Substitutions in a minibinder against a DUF1048 domain-containing protein

The surface covered by the binder was mostly helical, with exposed tryptophans and methionines lying beside a run of lysine and arginine side chains. It belongs to a DUF1048 domain-containing protein from Lactobacillaceae, and the 80-residue minibinder met it chiefly through its own first and third helices. Every structure and binding effect described here was computed, not measured.

Target sequence: MKISWKKMREDKKWYRDYQAKEKELPETYQTAIKALDAYLMQFWGTDEFMNLLDDMLAIFQENASENVPINALVGDDPVAFADELLAQYQQATWMRKQQDKLRNAFKALKS

Starting binder sequence: SLPPPLRNAIEYVKVFSEKADEFVKQGVLTADQAKEAKKKAQQALKNSIKTGDVIQFKDAFYSLMDDLEEAEAAHDAANS

Predicted structure:
């Protein structure tokens, strides 16, 4: 997929907005989500990935507002937590690619 | 085959470099300024490959994009 300067500017804005929202979390949550970001960013590749991070942030915001301890949310193995999110994202990404292939095949038929 | 974040970082740097060259043609940057900007972007990529730190790459790279955008804004203001 070819990226444009405009798309890169949009990605930059999203990334900085995401970071700003993280700063509103309690300190232990910020430490945890930043570590998860560093791990998950190794799989940076598509717009669906931004949705994964947004969904994770929303889960963190809700649990932080309820004063859930971070280890109760994430569990004993933060890699297992991250990998379960990734598995759902990777399945959705594969399905999106199949949908795009179908849509693109029909673009040549438009006149 | 390259890991997705490395493939993306390479493409980001390529597009950045093309934009810097375009800005030279438009008078937004001097040739030396574009050369320095490209050097910094390549260094951020090289550091990311060496360390595996994608977040450090994105932070450094987006700061370099800010520099080009600021130069464009200053040029547009001076030529409006």
């Amino acid at each position: 997929m070819k990226i444009s300067w405009k798309k890169m500017r949009e990605d930059k804005k999203w990334y900085r907005d995401y970071q700003a929202k993280e700063k509103e979390l309690p300190e232990t949550y910020q430490t945890a989500i930043k570590a998860l970001d560093a791990y998950l960013m190794q799989f940076w590749g598509t717009d669906e990935f931004m949705n994964l991070l947004d969904d994770m942030l929303a889960i963190f915001q809700e649990n932080a507002s309820e004063n859930v301890p971070i280890n109760a949310l994430v569990g004993d193995d933060p890699v297992a937590f991250a990998d379960e999110l990734l598995a759902q994202y990777q399945q959705a990404t594969w399905m999106r690619k199949q949908q795009d292939k179908l849509r693109n095949a029909f673009k040549a038929l438009k006149s | 085959s390259l890991p997705p974040p490395l493939r993306n970082a390479i493409e980001y740097v390529k597009v950045f470099s093309e934009k810097a060259d375009e800005f030279v043609k438009q008078g937004v940057l001097t040739a030396d300024q574009a050369k320095e900007a490209k050097k910094k972007a390549q260094q951020a990529l090289k550091n990311s490959i060496k360390t595996g730190d994608v977040i450090q790459f994105k932070d450094a790279f987006y700061s370099l994009m800010d520099d080009l955008e600021e130069a464009e804004a200053a040029h547009d203001a001076a030529n409006s």

The starting binder served as the parent sequence until a step improved on it. Predicted affinity following Asn8→Leu and Phe61→Met turned out about the same. Leu8 stayed against target Trp44 and also reached Gly45, while Met61 gave up the phenylalanine's contact with target Met8. A small gain may have offset a small loss, and neither substitution was kept.

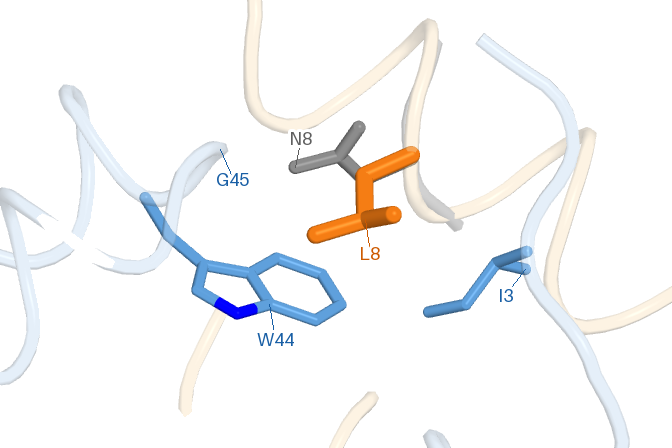
Binder Asn8→Leu beside target Ile3, Trp44 and Gly45, with the old side chain gray, the new one orange and target residues blue. Throughout, dashed lines are the polar contacts of just the one model drawn; the text counts only contacts that most of the models share.

Per the model, Pro4→Glu with Asn8→Gln probably left recognition of the target intact. Glu4 lost the proline's glancing contact with target Trp44, and binder Val54 also came off that ring, but Gln8 lay against it as the shorter amide had. The parent sequence stood.

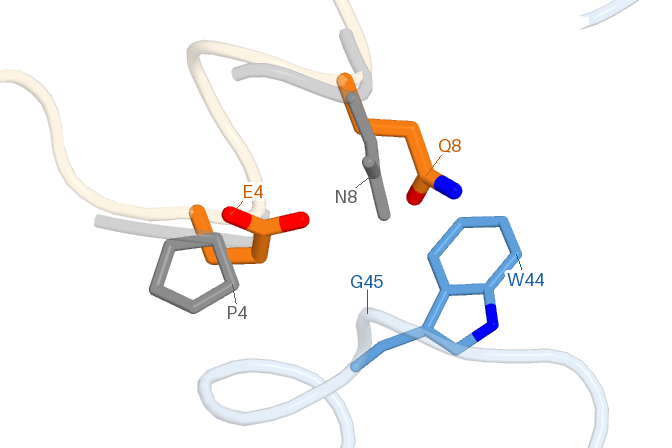
Binder Asn8→Gln and Pro4→Glu, with target Trp44 and Gly45.

Lys19→Ala with Tyr62→Arg greatly weakened predicted binding and was discarded. Ala19 still met target Trp5. Arg62 kept the tyrosine's contacts with target Lys12 and Tyr15, but brought a positive charge close to target Arg16. Binder Gly52 also lost its backbone hydrogen bond to target Gln42, and Ile55 its contact with target Asp37. Charge repulsion seems the likeliest cause, although the arginine was not tested alone.

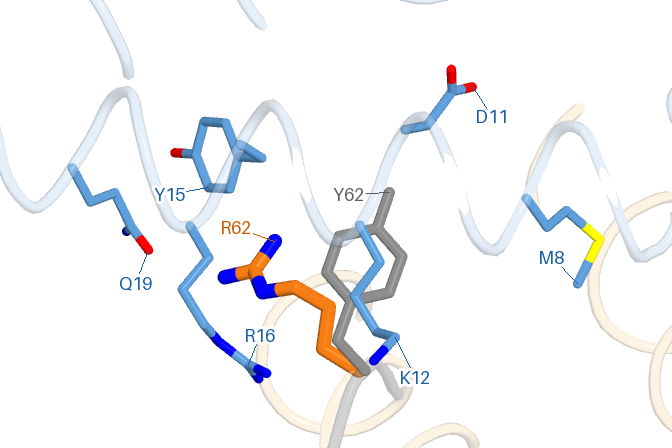
Binder Tyr62→Arg, with target Lys12, Tyr15 and Arg16.

For Glu11→Lys with Tyr62→Phe, the prediction was little change from the parent sequence, which stayed in place. Position 11 rested on target Ile3 with either charge. Phe62 held target Lys12 and Tyr15 and added Asp11, suggesting that the tyrosine hydroxyl was dispensable.

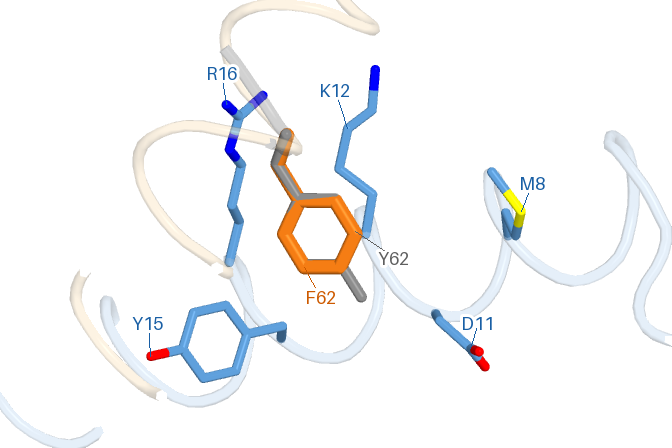
Binder Tyr62→Phe, with target Asp11, Lys12 and Tyr15.

Computed affinity after Glu11→Ser and Ser63→Lys came out essentially unchanged, and both were left behind. The short Ser11 only grazed target Ile3, where glutamate had packed, and position 63 remained at the fringe of target Arg16.

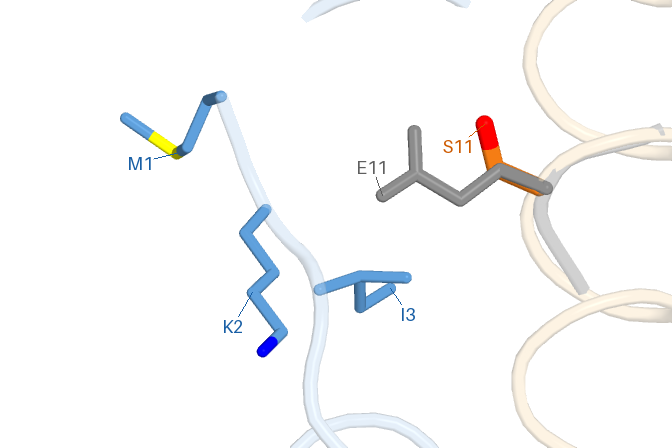
Binder Glu11→Ser, with target Met1, Lys2 and Ile3.

According to the model, Pro4→Ala with Glu11→Val probably preserved recognition. Ala4 brushed target Trp44 as proline had, and Val11 traded the packing on target Ile3 for faint contact with Met1 and Ile3. Neither was carried forward.

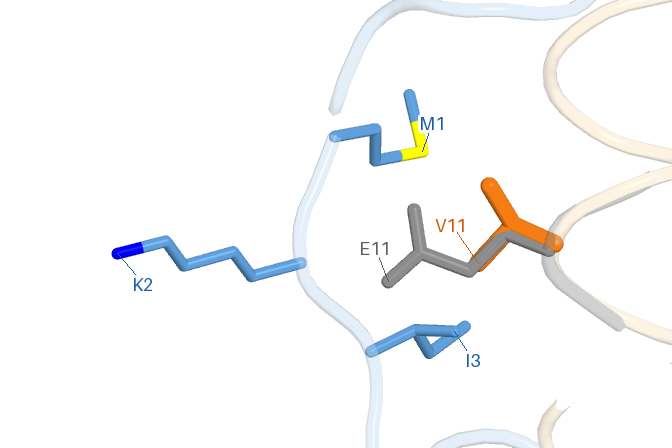
Binder Glu11→Val, with target Met1, Lys2 and Ile3.

Pro4→Ala with Phe16→Leu had no appreciable effect on predicted binding, so the parent sequence remained. Position 4 again skimmed target Trp44. Leu16 took over the contact with target Trp5, which apparently did not need an aromatic partner there.

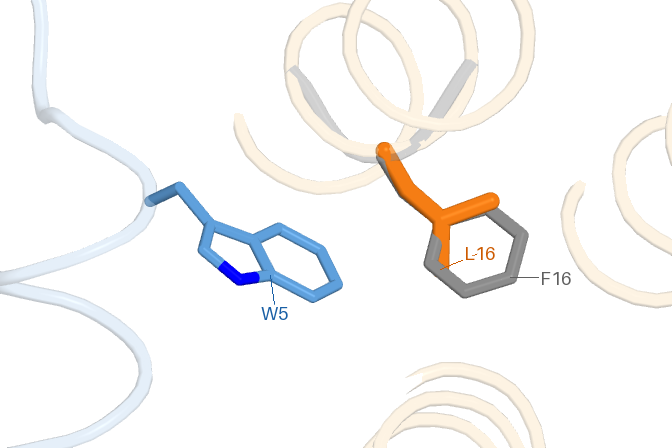
Binder Phe16→Leu, with target Trp5.

With Ala9→Val and Glu11→Leu, modelled binding was level with the parent sequence, and the pair was set aside. Valine, like alanine, scarcely reached target Trp44. Leu11 lay on target Ile3 as glutamate had, with no evident reward for the more hydrophobic pairing.

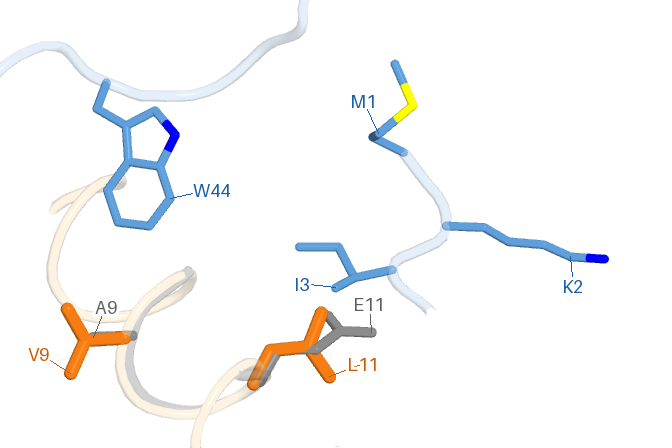
Binder Glu11→Leu and Ala9→Val, with target Ile3 and Trp44.

Expected affinity following Tyr62→Phe and Leu68→Tyr proved much the same, leaving the parent sequence as it was. Phe62 again added target Asp11 to Lys12 and Tyr15. Tyr68 replaced leucine against target Trp5, while the neighbouring binder Glu69 slipped off target Arg9.

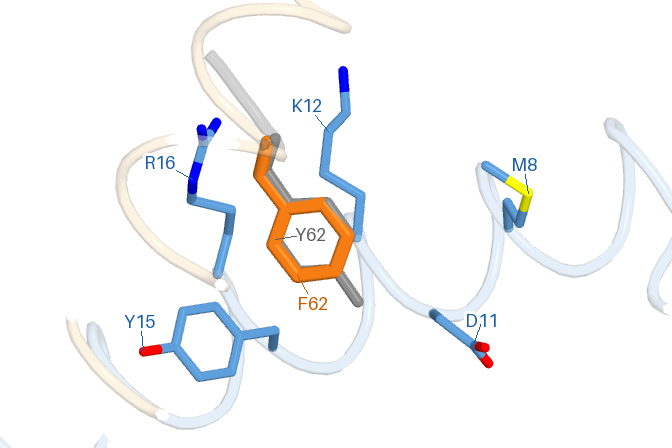
Binder Tyr62→Phe, with target Met8, Asp11, Lys12 and Tyr15.

Per the model, Phe61→Met with Tyr62→Phe probably enhanced recognition, and this became the parent sequence. Met61 had no lasting hold on target Met8, and Phe62 again lay across target Asp11, Lys12 and Tyr15. Binder Lys58 left target Tyr15 and formed a salt bridge with Asp11, while binder Val15 came away from target Ile3. Each substitution had appeared in neutral steps, so the benefit may have depended on their combination, perhaps through that salt bridge.

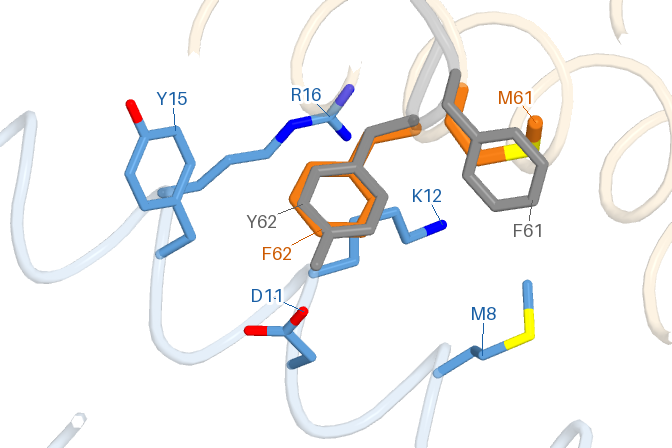
Binder Tyr62→Phe and Phe61→Met, with target Met8, Asp11, Lys12 and Tyr15.

Ala9→Leu with Lys19→Ile weakened predicted binding and was dropped. Leu9 settled on target Trp44, which alanine had only grazed, and binder Asn8 gained a hydrogen bond to that residue's backbone. Ile19 stayed on target Trp5. However, binder Lys58 lost both Trp44 and its salt bridge to target Asp11, which may have outweighed the gains.

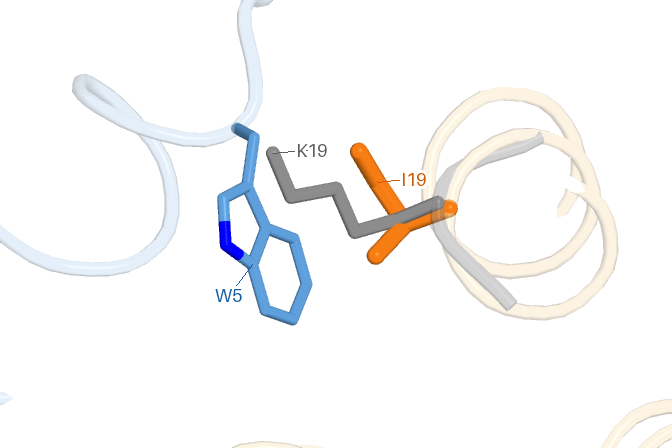
Binder Lys19→Ile, with target Trp5.

For Pro4→Ile, Tyr12→Gly, Gly52→Thr and Met65→Phe together, the prediction was far weaker binding, and none was kept. Tyr12 had packed against target Ile3, Met8 and Trp44 and hydrogen-bonded to Asp11, whereas glycine hardly reached Ile3 and Met8. Thr52 lost the backbone hydrogen bond to target Gln42, and Ile4 the proline's light contacts. Binder Asn8, Phe16 and Val54 came off target Trp44, Trp5 and Met41, respectively. Phe65 added target Lys12, and binder Asp59 gained a hydrogen bond to target Tyr15, without making up the difference. Removing the tyrosine plausibly cost most, especially as glycine destabilizes helices, but the effects cannot be separated.

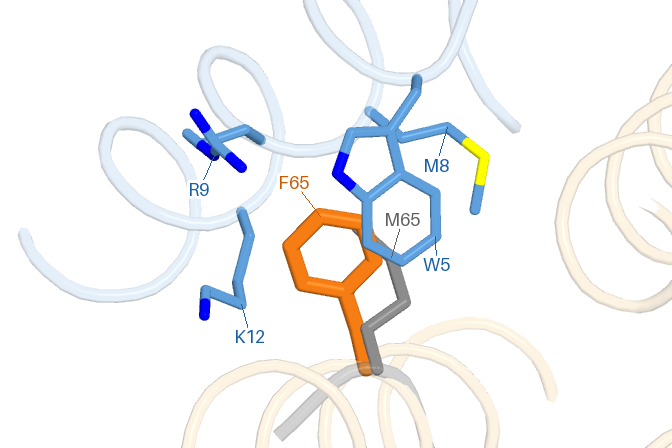
Binder Met65→Phe, with target Trp5, Met8, Arg9 and Lys12.

Predicted affinity following Glu11→Asp and Val54→Ala turned out lower, so the parent sequence was retained. Asp11 loosened the contact with target Ile3, Ala54 kept target Met41 but lost Trp44, and the salt bridge from binder Lys58 to target Asp11 disappeared. Since short residues had been tolerated at position 11, the smaller side chain at 54 or the lost bridge seems more suspect.

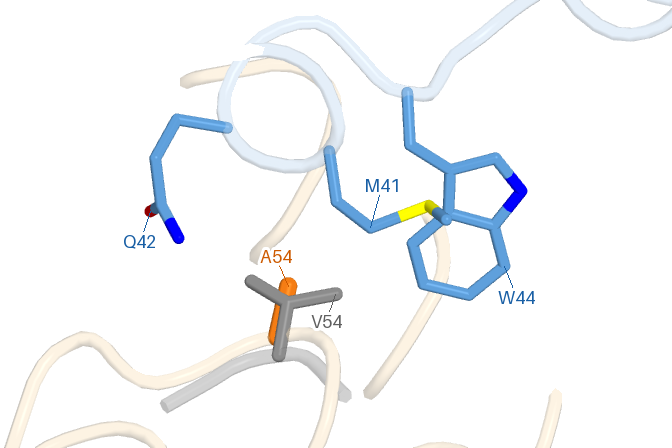
Binder Val54→Ala, with target Met41, Gln42 and Trp44.

In the model, Pro5→Leu with Asp59→Leu probably left recognition as it was, and neither was adopted. Leu5 kept the contact with target Gln42, and Leu59 turned a marginal contact with target Tyr15 into packing. Target Trp44 gained binder Phe62 but lost Asn8, Tyr12 and Val54, and binder Lys14 approached the like-charged target Lys2. These shifts may have cancelled.

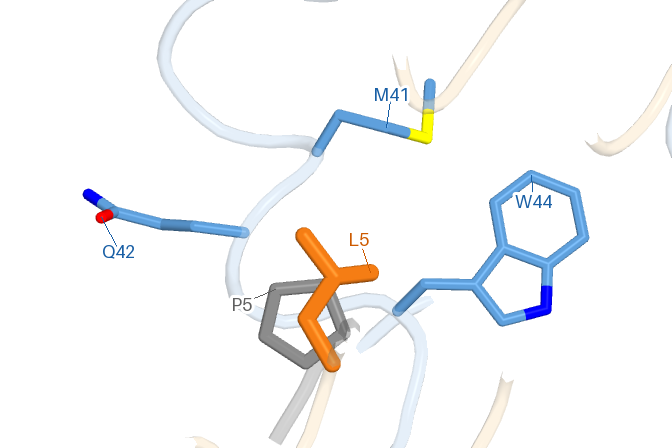
Binder Pro5→Leu, with target Met41, Gln42 and Trp44.

Tyr12→Phe with Lys19→Tyr weakened computed binding and was rejected. Phe12 preserved the packing on target Ile3, Met8 and Trp44 but lacked the hydroxyl that had bonded to Asp11. Tyr19 remained on target Trp5, while binder Val15 lost that ring. The missing hydrogen bond is an attractive explanation, though every step that replaced Lys19 also fared worse.

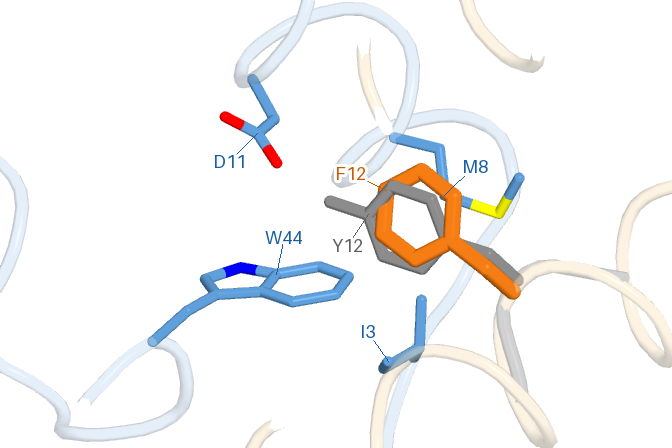
Binder Tyr12→Phe, with target Ile3, Met8, Asp11 and Trp44.

With Pro4→Val and Leu68→Phe, predicted binding fell below that of the parent sequence, which was kept. Val4 still brushed target Trp44 but no longer Gly45, Phe68 sat on target Trp5 as leucine had, and binder Asn8 gained a hydrogen bond to the Trp44 backbone. The contacts do not explain the decline.

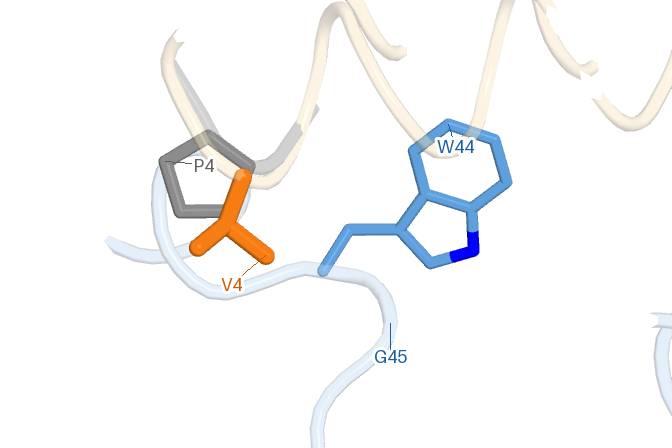
Binder Pro4→Val, with target Trp44 and Gly45.

Modelled affinity following Asn8→Leu, Gly52→Ser, Lys58→Tyr and Glu69→Tyr turned out higher, and all four entered the parent sequence. Leu8 stayed on target Trp44, and Ser52 gave up the backbone hydrogen bond to target Gln42. Tyr58 lost the lysine's salt bridge to target Asp11 and its contact with Met41, lying instead against the rings of Tyr15 and Trp44. Tyr69 exchanged a salt bridge with target Lys12 for packing on Trp5 and Arg9 and a hydrogen bond to Arg9. Elsewhere, binder Pro5 reached target Phe43 and binder Glu11 bonded to the backbone of target Ile3, while binder Tyr12 and Val54 left Trp44. Aromatic packing may have more than repaid the lost ion pairs, but no single substitution can take the credit.

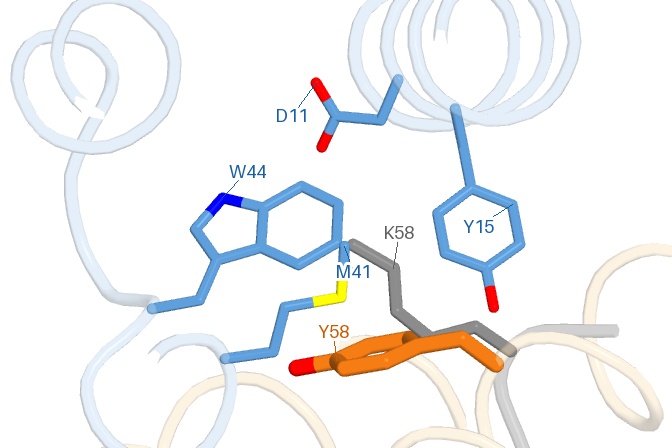
Binder Lys58→Tyr, with target Asp11, Tyr15, Met41 and Trp44.

Per the model, Glu11→Gln with Tyr69→Glu probably enhanced recognition, and both were kept. Gln11 still lay on target Ile3, but left Lys2 and moved its hydrogen bond from the backbone of Ile3 to that of Met1. The restored Glu69 gave up target Trp5 and formed salt bridges with Arg9 and Lys12, a natural fit for that basic patch. Farther away, binder Leu2 settled on target Phe43, Leu86 and Gln90, while binder Pro5 left target Gln42 and Phe43. Either substitution, or this rearranged loop packing, could account for the gain.

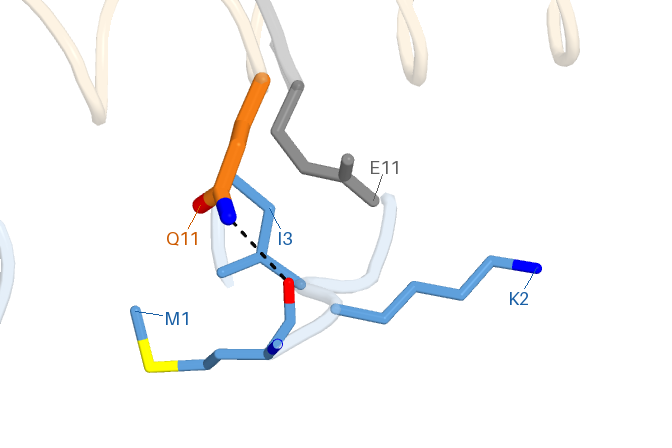
Binder Glu11→Gln, with target Met1, Lys2 and Ile3.

That design was the best overall, with a confidently modelled interface and far better predicted binding than the start. It carried Asn8→Leu, Glu11→Gln, Gly52→Ser, Lys58→Tyr, Phe61→Met and Tyr62→Phe.

Final binder sequence: SLPPPLRLAIQYVKVFSEKADEFVKQGVLTADQAKEAKKKAQQALKNSIKTSDVIQFYDAMFSLMDDLEEAEAAHDAANS

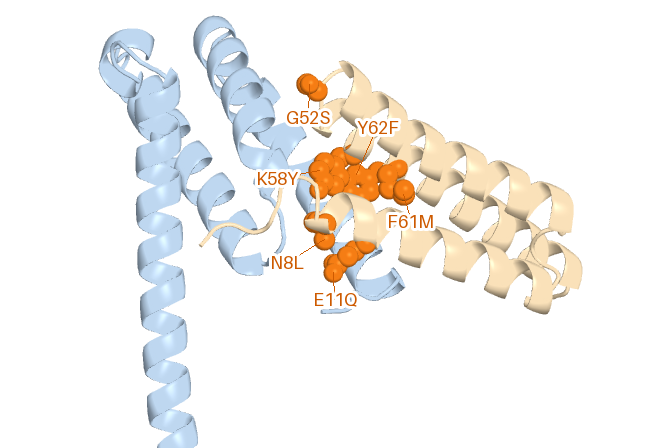
The final complex, with the target pale blue, the binder pale orange and the side chains that differ from the start as orange spheres.

Taken together, the predictions favored a hydrophobic and aromatic binder face with an acidic edge. On the first helix, that meant Tyr12 against target Ile3 and Met8 with its hydroxyl on Asp11, Leu8 on target Trp44, and Lys19 with phenylalanine or leucine at 16 over target Trp5. Position 11 was permissive, with glutamine in the best design, and binder Leu2 extended the interface to target Phe43 and Leu86. On the third helix, the favored design placed Val54 and Ile55 on target Met41, uncharged rings at 58 and 62 on target Tyr15, and Met65 and Leu68 on target Trp5, with Met61 accompanying Phe62. Acidic Asp66 and Glu69 answered target Arg9, Lys12 and Arg16. Although substitutions were always tested in company, the predictions argued against a positive charge at 62, replacing Tyr12 or Lys19, and shrinking Val54.